Target, a nucleoside triphosphate pyrophosphatase from Pseudomonadota (possibly a single domain of the protein): MSNLTLLKPFKIASSSSIRKEIISNAGIACEFVSSNVDEEKIKKDSSNLSFSDLSLKLASAKALEVSKKNKDFYILGVDQICQFRDEILNKPGNEENSKKTLKKLSGNTHYQNCGMAISFNNEIIWTSCDIAKLTMKDLSESDIEKYVKKDKPFQCCGSYKYELNGKNLFSKVEGSIYTIQGLDIDGLLIYLRQNKFI

Starting binder, a 120-residue nanobody (VHH): QVQLQESGGGLVQPGGSLRLSCAASGSTSGIRITGWYRQAPGKQREQVATITGSGSLIYADSVKGRFTISRDNAKNTVYLQMNSLKPEDTAVYYCNANTFEDGIVIGSSWGQGTQVTVSS

Predicted complex (target, then binder):
């Protein structure tokens, strides 16, 4: 299909290439606008929040920041928190840290928390949070090394690209593959249809 | 911390009515968005009706004209009046409240849900 015509002015506060791909594949054409929210400061200042609430806080902060410069636009903010036990797994940044992250997740269960918020004229008017639960296979050091060299997941929280070979790392996945990739497109589409954006 | 308690669910015949209540307690001063969602077995949770911080009312198309959301700020309670109920309205109904600080969401709280069953 077929582009969905947006009937209300809509932008997404993100520069993520995978989020752009998810939105484009759903048939939605809209502008993406980078946000300048200090995410690390928010994470540091929010240690008392659950991981799902933290994802909502980050998503709403991004939506509001872009909303300030975009009068009469609906602005979607999105954030994903990769949670292992009581820890946030940040982007590993390099091959060695990617291997360490996968060793940590091997044989264990972790969560991807995807918070979404929509702002209109500097007011949050909608929120959603979706959570995926992933159980990783018992991976040998060789399995990890082969995967990391193939997908090079250095900029991915959790150190995997689910859309590529990362899906093969898991024995059980409960929840949306799009939440795992970084945007709950099914939840967003429900909102857009219910509110006559499309 | 906000706690939400739903009440008013039950079994009703098609064409009947129910009124759901959602009472909020705890740190309620920051609540700006409240609403009702529902989830049928095997389906995603979907919005039914929401009151925004500005007072705007949002309804799912499938319930528009049949359901009415209202809010009593003095009682920290949100209501869902459900009229002309249909079998497809059968679901667990959840209340949700979002808590804000400086215009930013700092929490989302859900009730335990109340079952609504519409059966012939």
């Amino acid at each position: 299909m077929s582009n969905l015509t947006l009937l209300k002015p809509f932008k997404i506060a993100s520069s993520s290439s995978i989020r752009k791909e998810i939105i484009s594949n759903a048939g939605i054409a809209c502008e993406f606008v980078s946000s300048n929210v200090d995410e690390e400061k928010i994470k540091k200042d929010s240690s008392n929040l659950s991981f799902s609430d933290l994802s909502l806080k980050l998503a709403s902060a991004k939506a509001l920041e872009v909303s300030k410069k975009n009068k009469d636009f609906y602005i979607l903010g999105v954030d994903q928190i990769c949670q292992f036990r009581d820890e946030i797994l940040n982007k590993p940044g390099n091959e060695e840290n990617s291997k360490k992250t996968l060793k940590k997740l091997s044989g264990n269960t972790h969560y991807q928390n995807c918070g979404m918020a929509i702002s209109f004229n500097n007011e949050i008017i909608w929120t959603s949070c979706d959570i995926a639960k992933l159980t990783m296979k018992d991976l040998s050091e060789s399995d990890i090394e082969k995967y990391v060299k193939k997908d090079k997941p250095f900029q991915c929280c959790g150190s995997y690209k689910y859309e590529l070979n990362g899906k093969n790392l898991f024995s059980k996945v409960e929840g949306s593959i799009y939440t795992i990739q970084g945007l709950d497109i099914d939840g967003l589409l429900i909102y857009l249809r219910q509110n006559k954006f499309i | 911390q906000v706690q939400l308690q739903e009440s008013g669910g039950g079994l009703v015949q098609p064409g009947g009515s129910l009124r759901l209540s959602c009472a909020a307690s705890g740190s309620t001063s920051g609540i700006r968005i409240t609403g009702w969602y529902r989830q049928a077995p095997g389906k995603q949770r979907e919005q039914v009706a929401t009151i925004t911080g500005s007072g705007s009312l949002i309804y799912a198309d499938s319930v528009k004209g049949r359901f009415t959301i209202s809010r009593d700020n003095a009682k920290n309670t949100v209501y869902l009046q459900m009229n002309s109920l249909k079998p497809e309205d059968t679901a667990v109904y959840y209340c949700n409240a979002n808590t804000f600080e400086d215009g930013i969401v700092i929490g989302s709280s859900w009730g335990q849900g109340t079952q609504v069953t519409v059966s012939s």

The site comprised a strand of the target running from E123 to T127, a neighbouring helix bearing D53, L56, K57, S60, A61 and L64, and a C-terminal patch including I190 and Q194 to K196. In the starting model, the binder's CDR1 and CDR2 lay against the strand, its CDR3 spanned the strand and the helix, and its framework met the C-terminal patch. Residues were numbered sequentially along each chain, without an antibody numbering scheme. All structures and binding effects described here were computed predictions, and none was measured experimentally. Each round compared a variant with the reference, meaning the best design up to that point, which was initially the starting nanobody.

Round 1 tested I104H in CDR3; binding to the target dropped sharply, according to the model. In the reference, the binder's I104 rested against K57 and A61 of the target helix, where the hydrocarbon portion of the lysine and the alanine methyl group offered a nonpolar surface. The histidine variant could not be placed on the target with confidence, so its contacts were unknown. A flat, polar ring was presumably a poor replacement for an aliphatic side chain on this surface. I104 was retained.

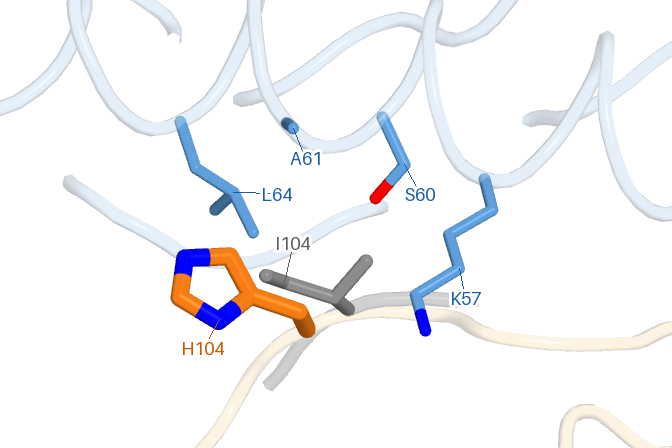
Close-up of I104H with target residues K57, S60, A61 and L64; in the close-ups, the old side chain is gray, the new one orange and the target's residues blue. Here and below, any dashes link polar atoms that lie close in one sampled model; some don't hold up in repeat predictions, and the text doesn't count them.

In round 2, the Y59F variant was predicted to bind the target about as well as the reference. Y59, in the binder's CDR2, only grazed the target's Q194, and the phenylalanine was similarly marginal, brushing N195. The substitution removed just the ring hydroxyl, which appeared to contribute little at the edge of the interface. It was not carried forward.

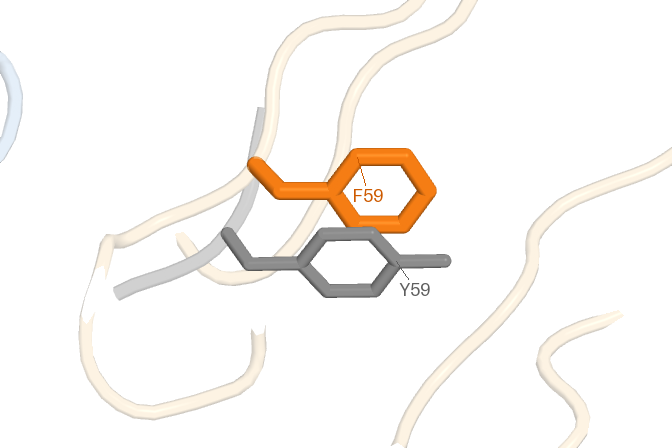
Close-up of Y59F, with no target residue near enough to be drawn.

For V105N in round 3, predicted binding deteriorated greatly relative to the reference. The binder's V105, in CDR3, lay against the target's S60 and also formed a backbone hydrogen bond with it. No reliable binding mode emerged for the variant. Asparagine has the same backbone groups as valine, so the side chain was the likely cause: a polar amide is costly to bury unless it finds hydrogen-bonding partners. The reference was unchanged.

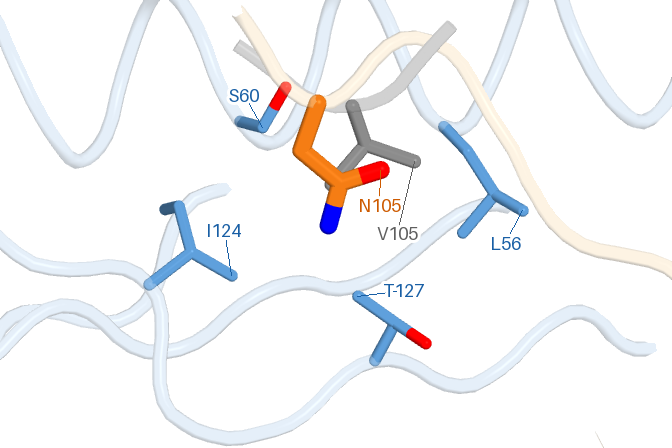
Close-up of V105N, with the variant laid onto the earlier design's pose and target residues L56, S60, I124 and T127 drawn.

Had N98H been adopted in round 4, the target would have been held far more weakly, by prediction. N98, near the start of the binder's CDR3, was hydrogen-bonded to the target's T127 and fitted closely against it. The variant's position on the target was uncertain. Histidine can also donate and accept hydrogen bonds, but its larger ring may have been unable to reproduce the geometry of the asparagine amide. N98 was kept.

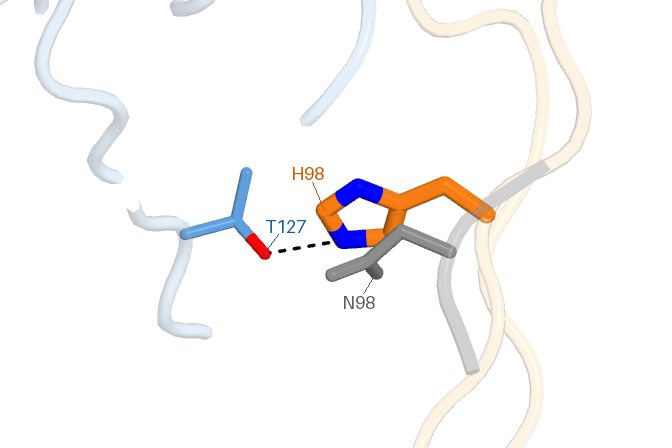
Close-up of N98H with target residue T127.

Round 5 tested T52L in CDR2; modelled binding to the target rose. The binder's residue 52 packed against the target's I125 both before and after the substitution. Leucine is longer than threonine and lacks its hydroxyl, so it plausibly made a better partner for this hydrophobic strand residue. Other contacts shifted as well: the binder's V105 now reached the target's T127, while the binder's I33 lost contact with I125. The T52L variant became the reference.

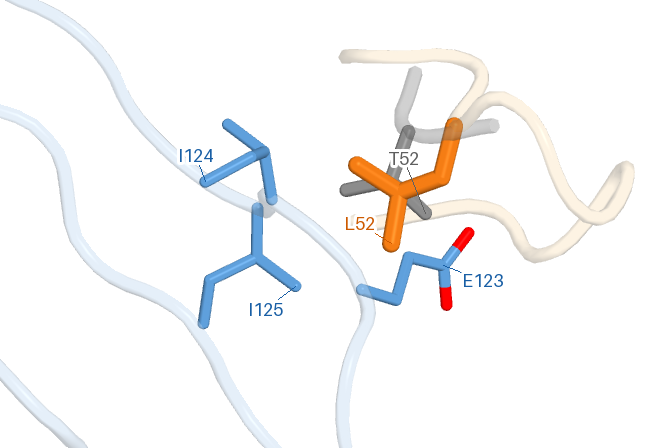
Close-up of T52L with target residues E123, I124 and I125.

In round 6, the I33L variant was predicted to bind the target better than the new reference. I33, in the binder's CDR1, had been resting on the target's I124, whereas L33 lay against I125 and W126. The two side chains are equal in size and similarly hydrophobic, which pointed to shape as the explanation. Moving the branch one carbon away from the backbone apparently suited this stretch of strand, and I125 was now contacted by both L33 and L52 of the binder. The T52L/I33L design became the reference.

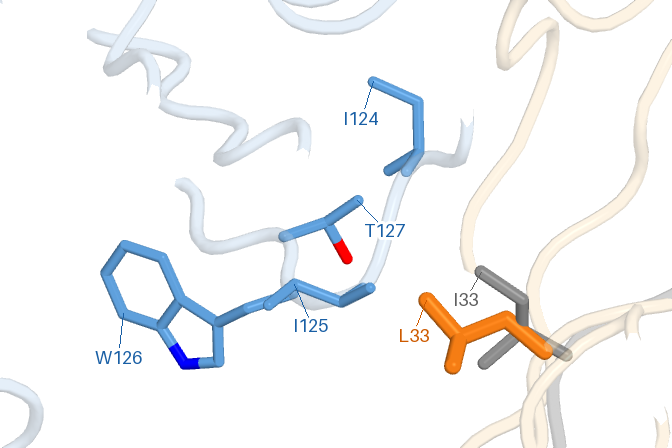
Close-up of I33L with target residues I124, I125, W126 and T127.

For S54D in round 7, computed binding deteriorated markedly. S54, in the binder's CDR2, formed backbone and side-chain hydrogen bonds with the target's E123, whereas the aspartate scarcely reached that residue. Replacing a hydroxyl donor with a carboxylate next to a glutamate probably introduced charge repulsion. The binder's R32 formed a salt bridge with E123 instead, and its I58 and I104 gained contacts with the target's N195 and L64, respectively. These did not compensate in a complex where L33 had also left I125 and W126, and the binder's Q44 had left the target's I190. S54 was retained.

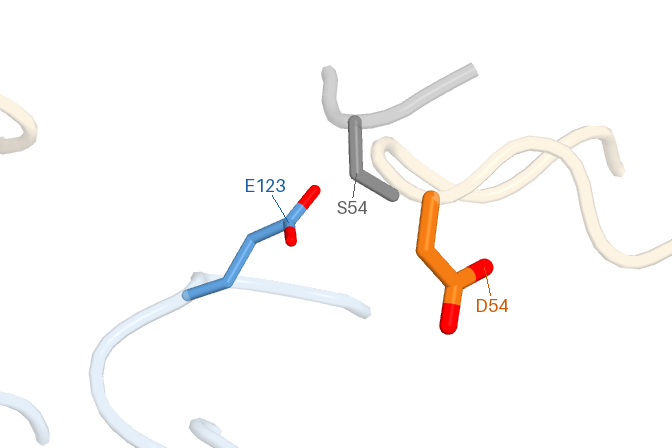
Close-up of S54D with target residue E123.

Had N98T been adopted in round 8, the target would have been held more weakly, according to the model. The threonine made only a glancing contact with the target's T127, without the hydrogen bond or close packing of N98. The binder's L33 also lost the target's W126, although its V105 gained L56. Since both the shorter threonine and the bulkier histidine fared worse, polarity alone seemed insufficient here, and the reach and shape of asparagine probably mattered. The substitution was discarded.

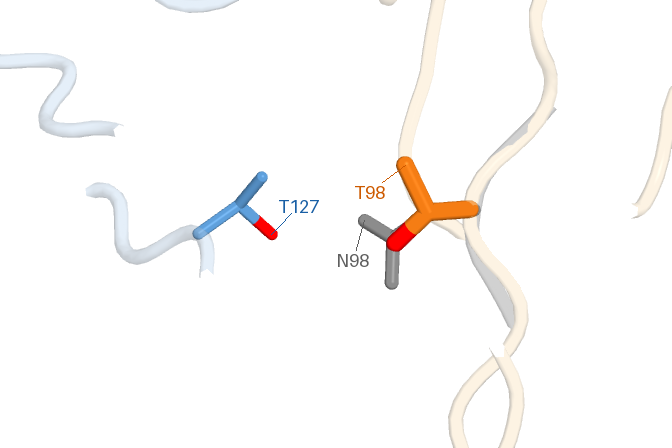
Close-up of N98T with target residue T127.

Round 9 tested L33A; predicted binding to the target fell steeply. Where the binder's L33 had covered the target's I125 and W126, alanine made no persistent contact, and the binder's N98 no longer packed against T127. New contacts appeared elsewhere, with binder E46 hydrogen-bonding to target Q194, binder L52 touching target E123 and binder I58 touching target I125, but they did not offset the loss. Taken with round 6, this suggested that position 33 needed enough hydrophobic bulk to reach the strand, as well as a suitable shape. L33 was kept.

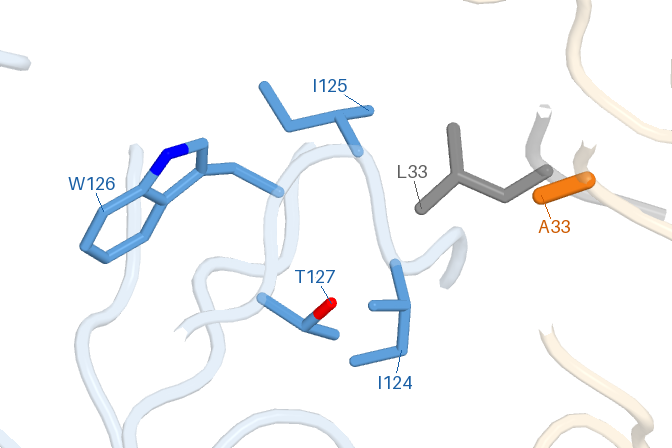
Close-up of L33A with target residues I124, I125, W126 and T127.

In round 10, the G30S variant was expected to bind about the same as the reference. Neither glycine nor serine at this CDR1 position of the binder made a lasting contact with the target. The loop seemed to accommodate a small polar side chain without benefiting from it, and the substitution was not carried forward.

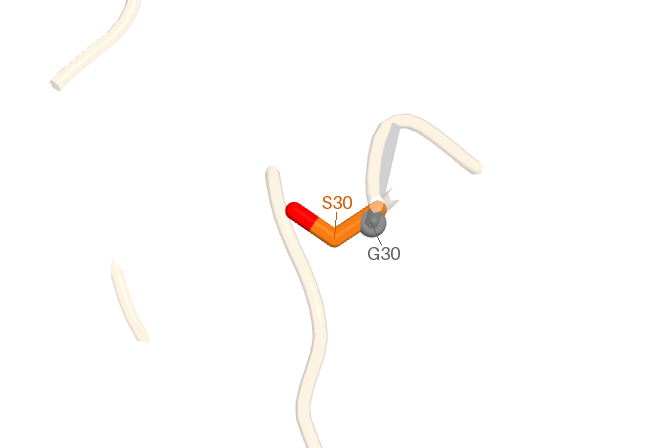
Close-up of G30S, with no target residue near enough to be drawn.

For F100Y in round 11, modelled binding deteriorated greatly relative to the reference. F100, in the binder's CDR3, packed against the target's I124, but the tyrosine made only slight contact there. The binder's L33 lost I125 and W126, and its N98 lost its packing against T127, while its I104 gained the target's L64. The added hydroxyl may have been hard to accommodate beside this nonpolar surface, disturbing the fit along the strand. The same chemical difference had been inconsequential at peripheral position 59. F100 was retained.

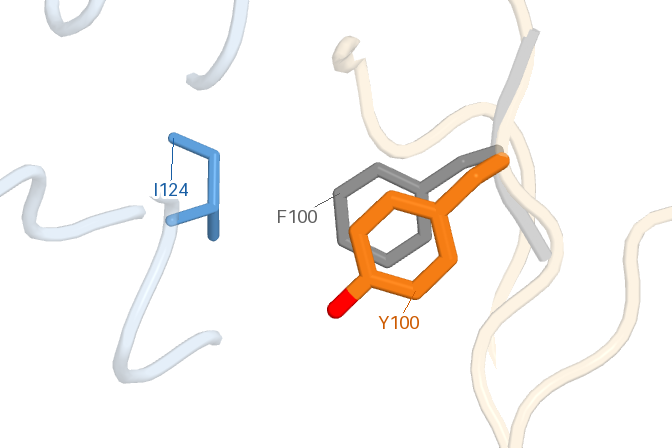
Close-up of F100Y with target residue I124.

Had I104V been adopted in round 12, the target would have been held about equally tightly, by prediction. Valine preserved the contacts that the binder's isoleucine made with the target's K57 and A61. In contrast to histidine, it kept the branched aliphatic character, which appeared to matter more than the extra carbon of isoleucine. With no clear gain, I104 remained in the reference.

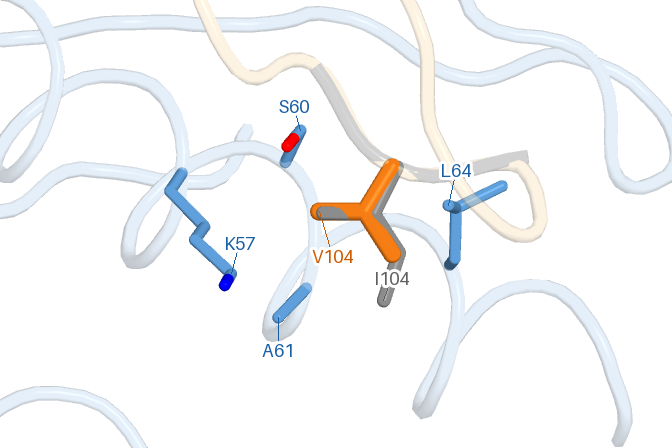
Close-up of I104V with target residues K57, S60, A61 and L64.

Round 13 tested S108E in CDR3; binding to the target dropped heavily in the prediction. The binder's S108 formed a backbone hydrogen bond with the target's D53, and the variant yielded no trustworthy arrangement of the complex. Glutamate would have brought a negative charge near D53 and needed more room than serine. Either could have been responsible, and this single substitution did not separate them. S108 was kept.

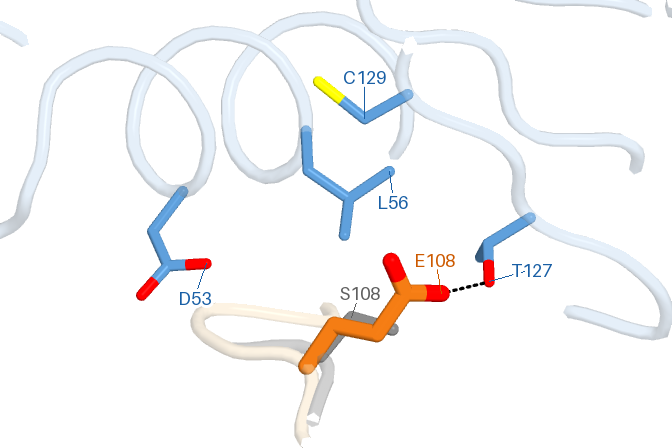
Close-up of S108E with target residues D53, L56, T127 and C129.

In round 14, the V105G variant was predicted to bind the target far worse. In the current reference, the binder's V105 kept its backbone hydrogen bond to the target's S60 and packed against S60, I124 and T127, bridging helix and strand. The variant could not be positioned reliably. Glycine removed the bridging side chain and probably made the loop more flexible, so the substitution was not adopted.

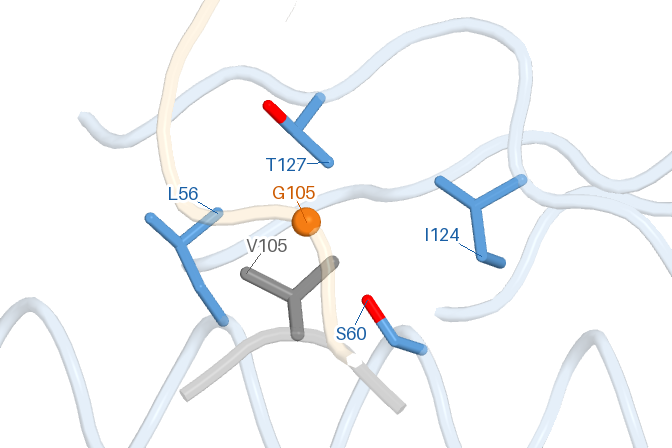
Close-up of V105G with target residues L56, S60, I124 and T127.

For V105T in round 15, predicted binding deteriorated severely, again without a dependable model of the complex. Threonine closely matches valine in size and branching, but carries a hydroxyl in place of one methyl group. Together with the asparagine and glycine variants, this suggested that the space between the target's S60, I124 and T127 needed to be filled by a nonpolar side chain. V105 was retained.

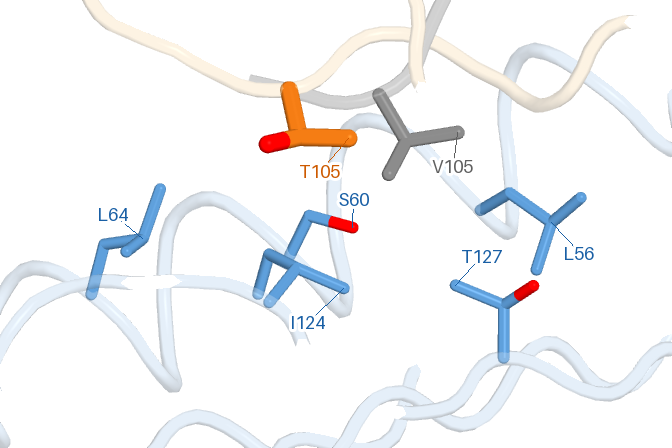
Close-up of V105T with target residues L56, S60, L64, I124 and T127.

The best design overall was T52L/I33L, which had a confidently modelled interface and was predicted to bind far better than the starting nanobody. Its sequence was: QVQLQESGGGLVQPGGSLRLSCAASGSTSGIRLTGWYRQAPGKQREQVATILGSGSLIYADSVKGRFTISRDNAKNTVYLQMNSLKPEDTAVYYCNANTFEDGIVIGSSWGQGTQVTVSS

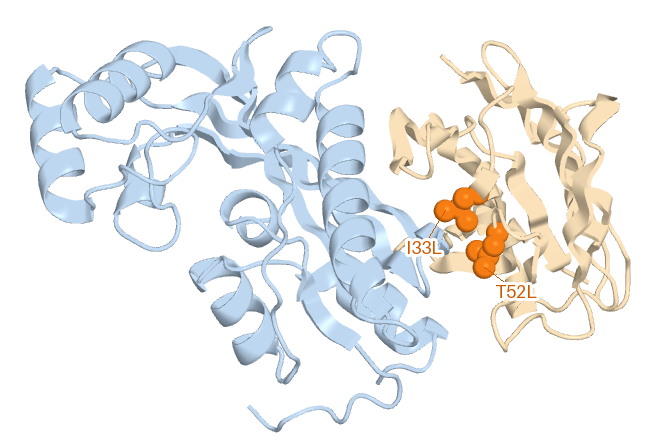
The whole final complex, with the target in pale blue, the binder in pale orange and the side chains that differ from the start as orange spheres.

Taken together, the predictions favored a binder that covered the hydrophobic residues of the target strand with well-fitted nonpolar side chains: L33 on I125 and W126, L52 on I125, and F100 on I124. In CDR3, they also favored valine at 105, between strand and helix, and isoleucine or valine at 104, against the target's K57 and A61. The preferred polar residues were compact and uncharged, with the binder's N98 bonding to T127, S54 to E123, and the backbone of S108 to D53. Further contacts, from binder I106 to target K57 and from framework Q44, Q47 and D61 to the target's C-terminal patch, were not probed, while the substitutions at binder positions 30 and 59 made little difference. The changes to avoid, according to the predictions, were acidic residues facing the target's E123 or D53, added polarity at binder positions 100, 104 or 105, loss of side-chain bulk at 33 or 105, and replacements that altered the reach of N98.